The target is a bacterial homeodomain phBC6A51-type domain-containing protein.

Target sequence: MFIREGLKNKKTKINICNYLRGGLYKKDAAIMAGISEKTFYRWVEEDDSFDSQVEASILEYKHSLIQTLNLNAEKNGMLALQILKIRWPKEWTQPQD

Starting antibody Fv, numbered sequentially along each chain: VH: EVQLVESGGGLVQPKGSLKLSCAASGFIFGLKIMNWVRQAPGKGLEWVARILTDGPDTVTYYADSVKDRFTISRDDSQSMLYLQMNNLKTEDTAMYYCVRTGRPYWGQGTSVTVSS VL: DIQMTQSPASLSASVGETVTITCRASGNIDNRLAWFQQKQGKSPQLLVYNAKKLLDGVPSRFSGSGSGTQYSLKINSLQPEDFGSYYCQHYDLDSWTFGGGTKLEIK

Predicted complex (target, then binder):
Amino acid sequence: MFIREGLKNKKTKINICNYLRGGLYKKDAAIMAGISEKTFYRWVEEDDSFDSQVEASILEYKHSLIQTLNLNAEKNGMLALQILKIRWPKEWTQPQD
Amino acid sequence: EVQLVESGGGLVQPKGSLKLSCAASGFIFGLKIMNWVRQAPGKGLEWVARILTDGPDTVTYYADSVKDRFTISRDDSQSMLYLQMNNLKTEDTAMYYCVRTGRPYWGQGTSVTVSS
Amino acid sequence: DIQMTQSPASLSASVGETVTITCRASGNIDNRLAWFQQKQGKSPQLLVYNAKKLLDGVPSRFSGSGSGTQYSLKINSLQPEDFGSYYCQHYDLDSWTFGGGTKLEIK
């Protein structure tokens, strides 16, 4: 019984991280994986390994956009830069005025 | 090493205002839920507020005792957590702690005294 | 809102004794409960979360138990460094709620 519940939660945590690597926000990743936002943040609070995997997954998405930007800087990186500006505006948006 | 350092406490008159700060280091600040917890002298712990960020959304929650008087905010680029306290009352007198959710870390606290 | 009732408010015990502190929640909290230790003049430190899970580095003489609305922290073979205050905490997405605390004094 506990083993089956633990495996289900492990699979769900993996699925959440895959959605985050694809660029979904945390609440949407939780919904897509079939859990509530409340359960997601409970797991973040209680499971240090999951918390670290969530952080890593979000950074992997950021890293993939930076790689796209670097590979296509002359013509095709502008969309990746726009996503970076939307997601991390203080890092990627120049101060105006 | 995770560090949380509160500042901005002091003596203030009733109905006054004060802004607390918490400087964070040693972790990715913008990915963590942050809280304020207070402890009146000789009393127990009382949760005050929390803030989380998910993409463009910033979500805040408050204890009923401080709702509409206190505002929690963060500046992720500077790794700073804030608590704006308005219309202060004597019952707000406490040590205020900055607290990270997840693997929890607590600051040393900053003291606020509301007295005429 | 969930309210946490912690007892006893104070407790005196000798080194080597076993003590138990209890918390009752006003509704089912599904093991979303933590225990903190606070030594005089220091910030609280986590001992137990998810009702029964001991944080790494916390001595095994500490143990959490309970379910539903009733939870306990047990300290076996009390040591001098265990003196201080103890708090239970219910945690949820939108709030934390602490119990009233227990002052544990060493005789």
């Amino acid at each position: 019984m506990f083993i089956r519940e633990g495996l289900k939660n492990k699979k769900t945590k993996i699925n959440i991280c895959n959605y985050l690597r694809g660029g979904l926000y945390k609440k949407d990743a939780a919904i897509m994986a079939g859990i509530s936002e409340k359960t997601f943040y409970r797991w973040v609070e209680e499971d240090d390994s999951f918390d670290s995997q969530v952080e890593a997954s979000i950074l992997e998405y950021k890293h993939s956009l930076i790689q796209t930007l670097n590979l296509n800087a002359e013509k095709n990186g502008m969309l990746a830069l726009q996503i970076l500006k939307i997601r991390w505006p203080k890092e990627w948006t120049q101060p105006q005025d | 090493e995770v560090q949380l350092v509160e500042s901005g406490g002091g003596l203030v008159q009733p109905k006054g205002s004060l802004k607390l700060s918490c400087a964070a280091s040693g972790f990715i600040f913008g990915l963590k839920i942050m809280n304020w917890v207070r402890q009146a002298p000789g009393k127990g712990l009382e949760w005050v507020a929390r803030i989380l960020t998910d993409g463009p959304d910033t979500v805040t929650y408050y204890a009923d005792s401080v709702k509409d008087r206190f505002t929690i905010s963060r500046d992720d680029s500077q790794s700073m957590l804030y608590l704006q306290m308005n219309n202060l009352k004597t019952e707000d007198t406490a040590m205020y702690y900055c607290v990270r959710t997840g693997r929890p870390y607590w600051g040393q606290g900053t003291s606020v005294t509301v007295s005429s | 809102d969930i309210q946490m009732t912690q007892s006893p408010a104070s407790l005196s015990a000798s080194v080597g004794e076993t003590v138990t502190i209890t918390c009752r929640a006003s509704g089912n909290i599904d093991n979303r409960l933590a225990w903190f230790q606070q030594k005089q003049g220091k910030s609280p430190q986590l001992l137990v979360y998810n009702a029964k899970k001991l944080l790494d580095g916390v001595p095994s003489r500490f143990s959490g138990s309970g379910s539903g609305t009733q939870y306990s922290l047990k300290i076996n073979s009390l040591q001098p460094e265990d003196f201080g205050s103890y708090y239970c905490q219910h945690y949820d997405l939108d709030s934390w709620t602490f119990g009233g605390g227990t002052k544990l004094e060493i005789k």

All structures and binding effects here are model predictions, and experiments might show otherwise.

Problem. Heavy Leu52 rests on target Tyr41 and heavy Pro56 on target Tyr25, while light Asp30 forms a salt bridge and backbone hydrogen bond with target Arg42. Does heavy L52F/P56E with light D30S affect binding?

Solution. It seems to: predicted binding weakens, and no reliable pose emerges. No single edit can be blamed. The starting design remains the incumbent, the best so far.

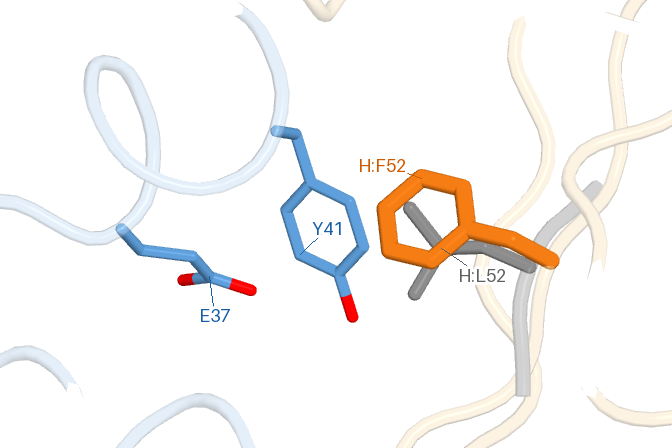
Heavy L52F near target Glu37 and Tyr41, with the old side chain gray, the new one orange and target residues blue. Here and below, any dashes link polar atoms that lie close in one sampled model; the text counts only contacts that most of the models share.

Problem. Light Arg32, in CDR-L1, lies against target Arg42. Would you agree that light R32Y makes a better binder than the incumbent?

Solution. Agreed, it is predicted to bind better, and becomes the incumbent. Tyr32 packs on target Arg42 and Glu46, probably helping by removing repulsion between positive charges. Target Arg42 trades light Asp30 and Asn50 for light Asp92. Light Asn50 now hydrogen-bonds to target Glu46, and light Asp94 pairs with target Lys38.

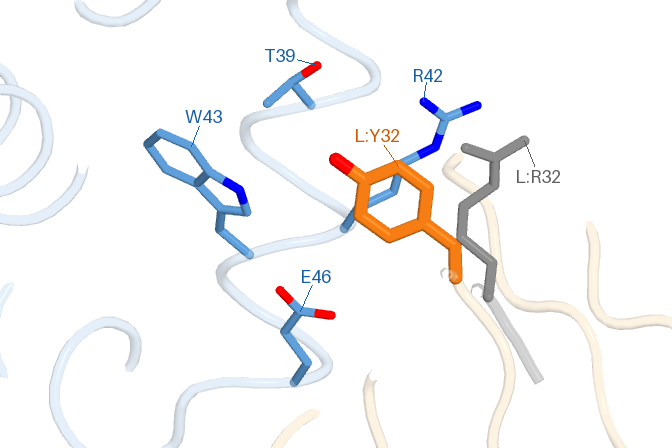
Light R32Y near target Arg42 and Glu46.

Problem. Heavy Pro56 touches target Tyr25. Light Tyr49, a framework residue, and light Asn50 both meet target Glu46. Does heavy P56G with light Y49R/N50Q do anything to binding?

Solution. Yes, it strengthens predicted binding, and all three edits are kept. Arg49 packs on target Glu46, hydrogen-bonds to the Glu45 backbone and forms a salt bridge with Asp48. Gln50 preserves the hydrogen bond to target Glu46, while Gly56 has no lasting contact. A positive charge plausibly suits this acidic patch, though the edits came together.

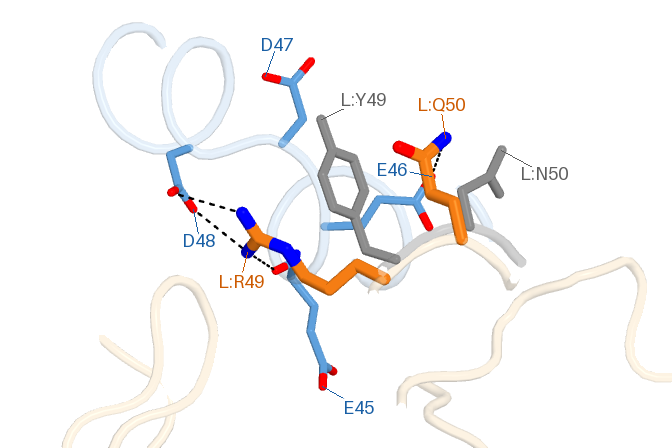
Light Y49R/N50Q near target Glu45, Glu46 and Asp48.

Problem. Light Tyr32 packs on target Arg42 and Glu46, light Asp92 pairs with target Lys38 and Arg42, and light Leu93 covers target Glu37, Lys38 and Tyr41. Does light Y32F/D92E/L93V gain or lose affinity?

Solution. It loses much predicted affinity. Phe32 and Glu92 keep their partners, but Val93 reaches only target Tyr41. Heavy Leu52, light Asp94 and light Trp96 also lose contacts, suggesting that conservative edits can together unsettle their neighbours.

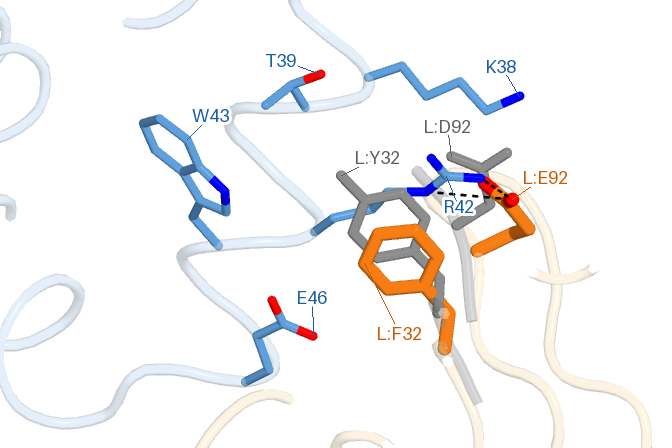
Light Y32F/D92E near target Lys38, Arg42 and Glu46.

Problem. Light Tyr32 and Gln50 share target Glu46, and light Leu93 spans target Glu37, Lys38 and Tyr41. How would you characterise light Y32E/Q50N/L93F?

Solution. Predicted binding is greatly impaired. Glu32 gains a salt bridge to target Arg42, but light Asp92 loses its own, and light Asp94 releases target Lys38. Asn50 makes no hydrogen bond, and Phe93 packs only on target Lys38. The new charge pair may merely displace an existing one.

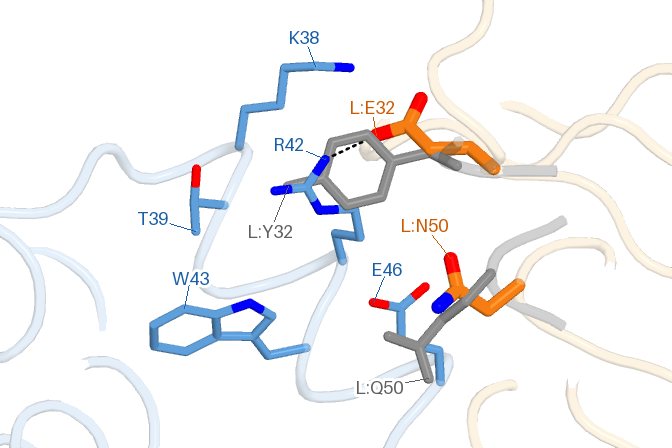
Light Y32E/Q50N near target Arg42 and Glu46.

Problem. Light Tyr91, in CDR-L3, packs on target Glu45 and Glu46 and hydrogen-bonds to the latter. Can you tell whether light Y91V affects binding?

Solution. It seems to: predicted binding weakens sharply, with no dependable pose. This lone edit shows that the position matters. Valine presumably lacks both the reach and the polar tip to engage these glutamates.

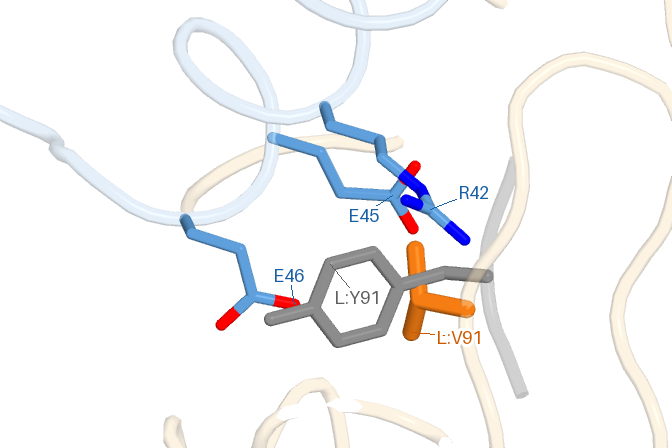
Light Y91V near target Arg42, Glu45 and Glu46.

Problem. Heavy Ile33 touches target Tyr41, light Tyr32 meets target Arg42 and Glu46, and light Tyr91 meets target Glu45 and Glu46. The claim is that heavy I33N with light Y32F/Y91W beats the incumbent. Do you agree?

Solution. Disagree; it is predicted to bind worse. Both new rings keep their packing, but Trp91 hydrogen-bonds to target Glu45 instead of Glu46. Asn33 only grazes target Tyr41, heavy Leu52 leaves it, and light Leu93 and Asp94 lose target Lys38. A large ring at 91 may preserve the pose without preserving the fit.

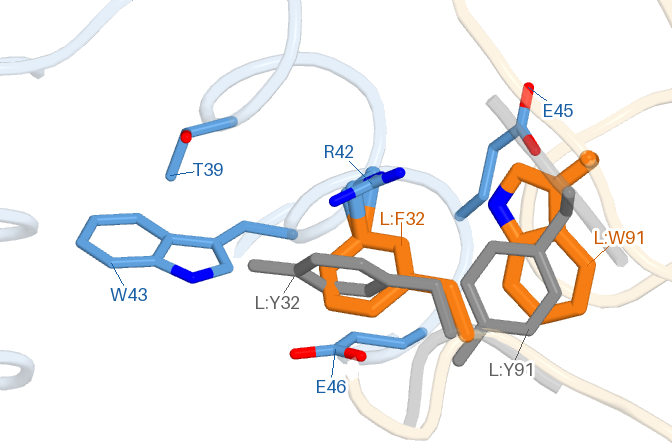
Light Y32F/Y91W near target Arg42, Glu45 and Glu46.

Problem. Heavy Lys32 pairs with target Asp51 and Glu55, light Tyr32 lies on target Arg42 and Glu46, and light Arg49 pairs with target Asp48. Does heavy K32H with light Y32R/R49Y change binding at all?

Solution. Yes, it weakens predicted binding greatly, leaving the pose uncertain. The light edits undo earlier changes, and histidine is mostly uncharged. Lost salt bridges and renewed repulsion from target Arg42 could both contribute.

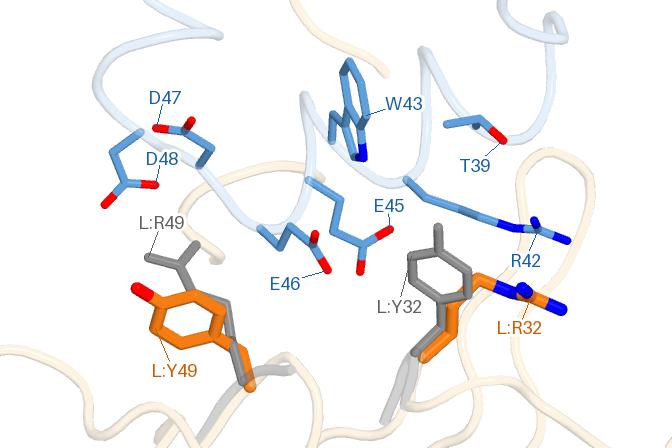
Light Y32R/R49Y, laid onto the incumbent's pose, near target Arg42, Glu46 and Asp48.

Problem. Light Gln50 and Tyr91 hydrogen-bond to target Glu46, and light Leu93 touches target Glu37, Lys38 and Tyr41. Could you say whether light Q50R/Y91I/L93Y loses or gains affinity?

Solution. The predicted loss is large. Arg50 makes a backbone hydrogen bond with target Glu46, Ile91 packs only on target Glu45, and Tyr93 only on target Lys38, which loses its salt bridges to light Asp92 and Asp94. Removing Tyr91 is a likely contributor, given Y91V.

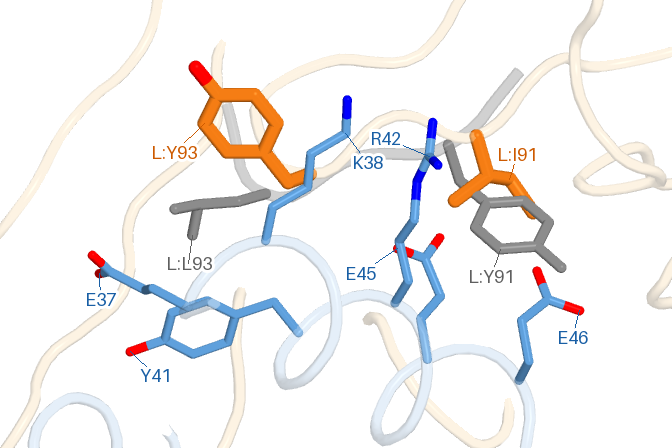
Light Y91I/L93Y near target Lys38, Tyr41, Glu45 and Glu46.

Problem. Heavy Asp54 rests on target Lys26, light Tyr91 on target Glu45 and Glu46, and light Leu93 on target Glu37, Lys38 and Tyr41. What is the outcome of heavy D54E with light Y91D/L93F?

Solution. Modelled binding is severely impaired, and no convincing pose is found. Asp91 would put negative charge beside the target's glutamates, a plausible but unisolated cause.

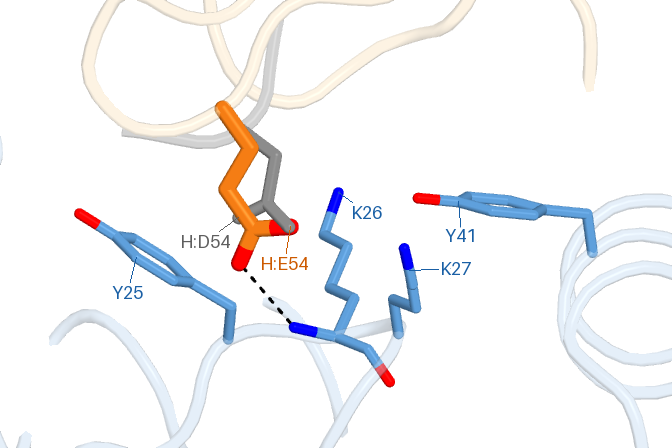
Heavy D54E near target Tyr25, Lys26 and Lys27.

Problem. Heavy Thr53, in CDR-H2, just brushes target Lys26. Does heavy T53N affect how the antibody binds?

Solution. It doesn't appear to: predicted binding is about the same, so the edit is not kept. Asn53 gains a backbone hydrogen bond with target Lys26, perhaps worth little because it replaces bonding to water.

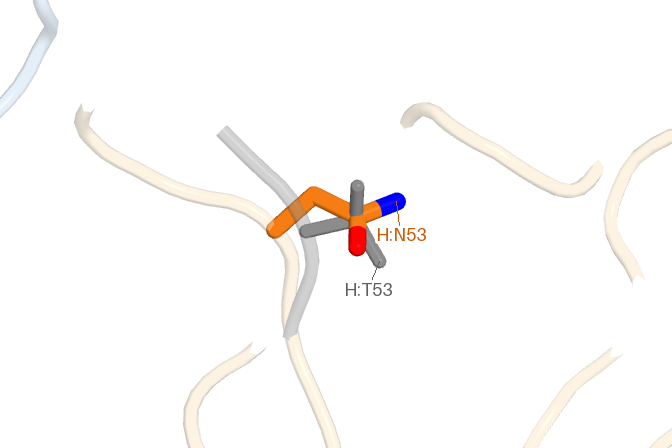
Heavy T53N, with no target residue close enough to be drawn.

Problem. Light Arg49 engages target Glu45, Glu46 and Asp48. Suppose someone claims that light R49Y is a better binder than the incumbent. Agree or disagree?

Solution. Disagree; it is predicted to bind far worse, without a trustworthy pose. This isolates position 49 and suggests that arginine's charge and hydrogen bonding matter here. Earlier designs docked with tyrosine, so the dependence probably reflects the accompanying edits too.

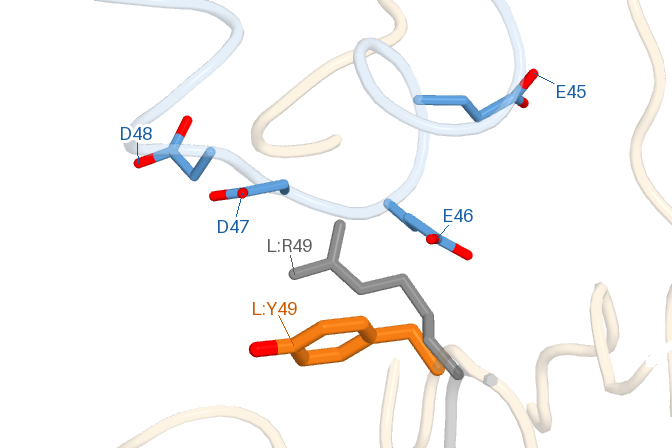
Light R49Y near target Glu45, Glu46 and Asp48.

Problem. Heavy Thr53 and Gly55 skim target Lys26 and Tyr25 respectively, while light Leu93 packs on target Glu37, Lys38 and Tyr41. Does heavy T53I/G55R with light L93G do anything to binding?

Solution. Not really; the prediction is about neutral, and the incumbent stays. Ile53 remains peripheral. Arg55 packs on target Tyr25 and pairs with Asp28, but sits near positive Lys27. Gly93 gives up most packing, while light Tyr91 and Asp94 add some. Gains and losses may cancel, and Leu93 is evidently replaceable in this setting.

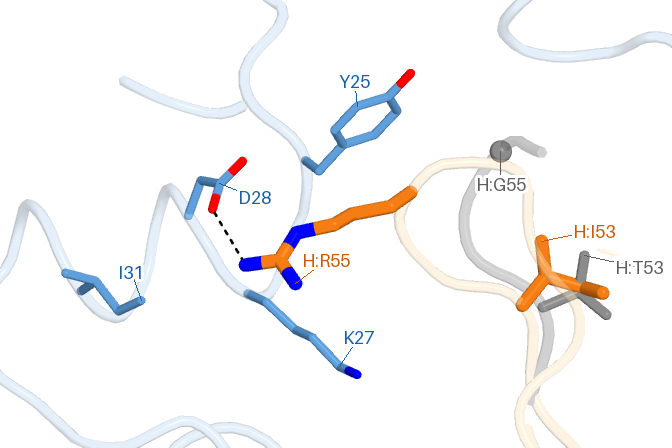
Heavy T53I/G55R, with the old binder laid onto the new pose, near target Tyr25, Lys27 and Asp28.

Problem. Heavy Gly55 grazes target Tyr25, light Tyr91 holds target Glu45 and Glu46, and light Leu93 meets target Glu37, Lys38 and Tyr41. Would heavy G55A with light Y91L/L93I gain or lose affinity?

Solution. It loses heavily in predicted affinity, and cannot be placed reliably. Leucine at 91, like valine and isoleucine, offers neither ring nor hydroxyl, which may explain the result without clearing the other edits.

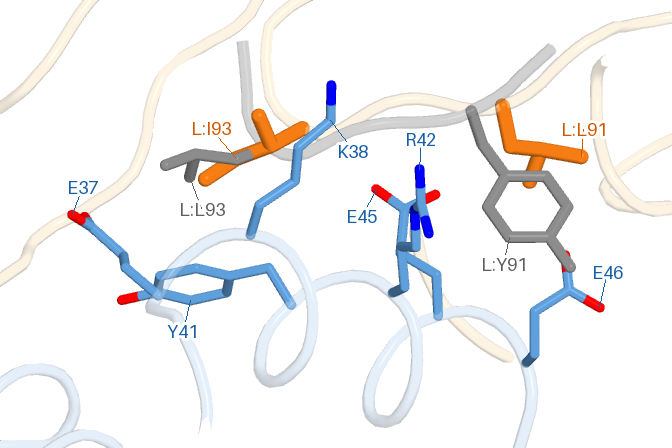
Light Y91L/L93I near target Lys38, Tyr41, Glu45 and Glu46.

Problem. Heavy Leu31 packs on target Glu55 and Leu59, heavy Lys32 pairs with target Asp51 and Glu55, and heavy Asp54 touches target Lys26. How would you describe binding after heavy L31I/K32N/D54E?

Solution. It is predicted to be greatly impaired, with no settled pose. Asn32 cannot form lysine's salt bridges, a reasonable suspect, although D54E also appeared in an earlier losing mutant.

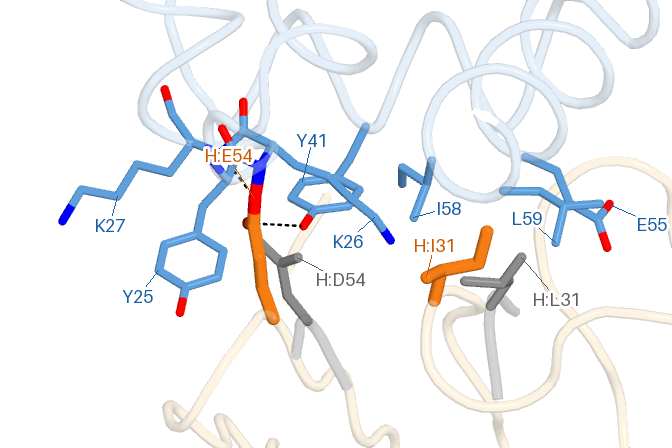
Heavy L31I/D54E near target Lys26, Glu55 and Leu59.

Problem. Light Gln50, in CDR-L2, packs on and hydrogen-bonds to target Glu46. Can you tell whether light Q50K affects binding?

Solution. It doesn't appear to in the prediction, and Gln50 stays. Lys50 keeps the packing but forms neither a hydrogen bond nor a salt bridge. The glutamine's hydrogen bond seems dispensable, and a nearby opposite charge need not bring a gain.

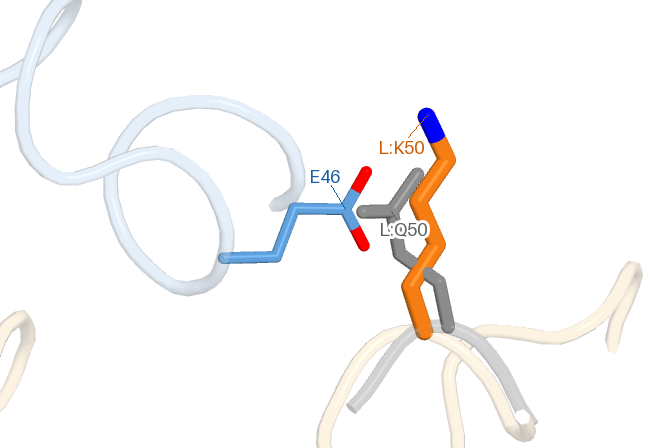
Light Q50K near target Glu46.

Problem. Heavy Ile33 packs on target Tyr41, heavy Thr53 brushes target Lys26, and light Trp96 packs on and hydrogen-bonds to target Glu45. Do you agree that heavy I33S/T53N with light W96K outdoes the incumbent?

Solution. Agreed, it is predicted to bind better, and becomes the incumbent. Lys96 forms a salt bridge with target Glu45, Asn53 makes its backbone hydrogen bond with target Lys26, and Ser33 has no persistent contact. Since T53N alone was neutral, the new charge pair is an attractive explanation, but it is not separated from I33S or a joint effect.

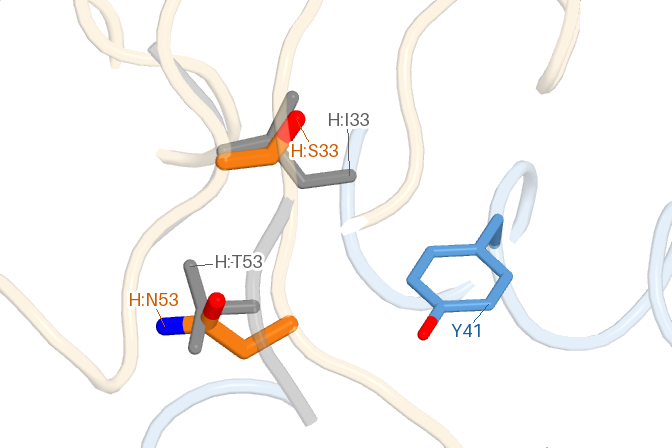
Heavy I33S/T53N near target Tyr41.

Problem. Heavy Asp54 now hydrogen-bonds to target Tyr41 and the backbone of target Lys26 and Lys27, despite lying near target Glu37. Heavy Gly55 and Gly56 skim target Tyr25. Does heavy D54G/G55D/G56N alter binding?

Solution. Yes, it weakens predicted binding. Gly54 loses its hold, and Asp55 only grazes target Tyr25 and Lys26. Asn56 packs on target Tyr25 and heavy Asn53 gains a hydrogen bond to target Lys26, apparently too little compensation. The aspartate's exact placement probably matters.

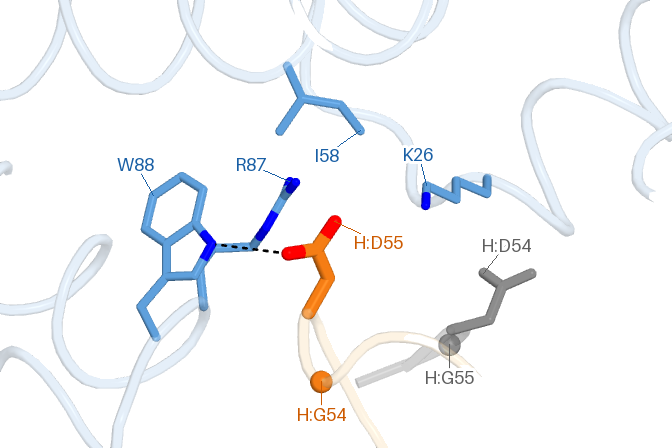
Heavy D54G/G55D, with the old binder laid onto the new pose, near target Lys26, Ile58, Arg87 and Trp88.

The best design overall carries heavy I33S/T53N/P56G and light R32Y/Y49R/N50Q/W96K. It is predicted to bind far better than the start, with a confidently modelled interface.

Final sequence: VH: EVQLVESGGGLVQPKGSLKLSCAASGFIFGLKSMNWVRQAPGKGLEWVARILNDGGDTVTYYADSVKDRFTISRDDSQSMLYLQMNNLKTEDTAMYYCVRTGRPYWGQGTSVTVSS VL: DIQMTQSPASLSASVGETVTITCRASGNIDNYLAWFQQKQGKSPQLLVRQAKKLLDGVPSRFSGSGSGTQYSLKINSLQPEDFGSYYCQHYDLDSKTFGGGTKLEIK

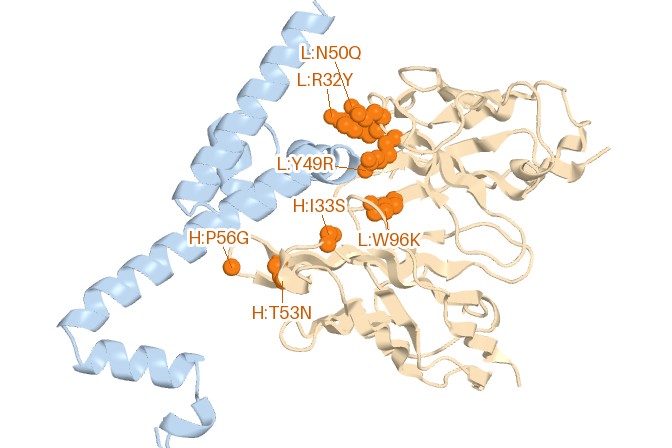
The final complex, with the target pale blue, the binder pale orange and side chains that differ from the start as orange spheres.

The predictions favor positive side chains facing the target's acidic helical surface: light Arg49 and heavy Arg103 at target Asp48, light Lys96 at target Glu45, and heavy Lys32 at target Asp51 and Glu55. They also favor tyrosines at light 91, against target Glu45 and Glu46, and light 32, across target Arg42 and Glu46. Single edits support light Tyr32, Arg49 and Tyr91 most directly.

At the target's basic sites, the favored design uses aspartates: light Asp92 and Asp94 at target Lys38, with Asp92 also reaching Arg42, and heavy Asp54 at the Lys26 and Lys27 backbone. Leucines supply packing, heavy 52 and light 93 on target Tyr41 and heavy 31 on target Ile58 and Leu59. Light 50 accepts glutamine or lysine, and heavy 53 tolerates change.

The predictions argue against arginine at light 32, aliphatic or acidic side chains at light 91, and restoring tyrosine at light 49. Less certainly, because those edits came in groups, they discourage removing the charge at heavy 32 or altering heavy Asp54.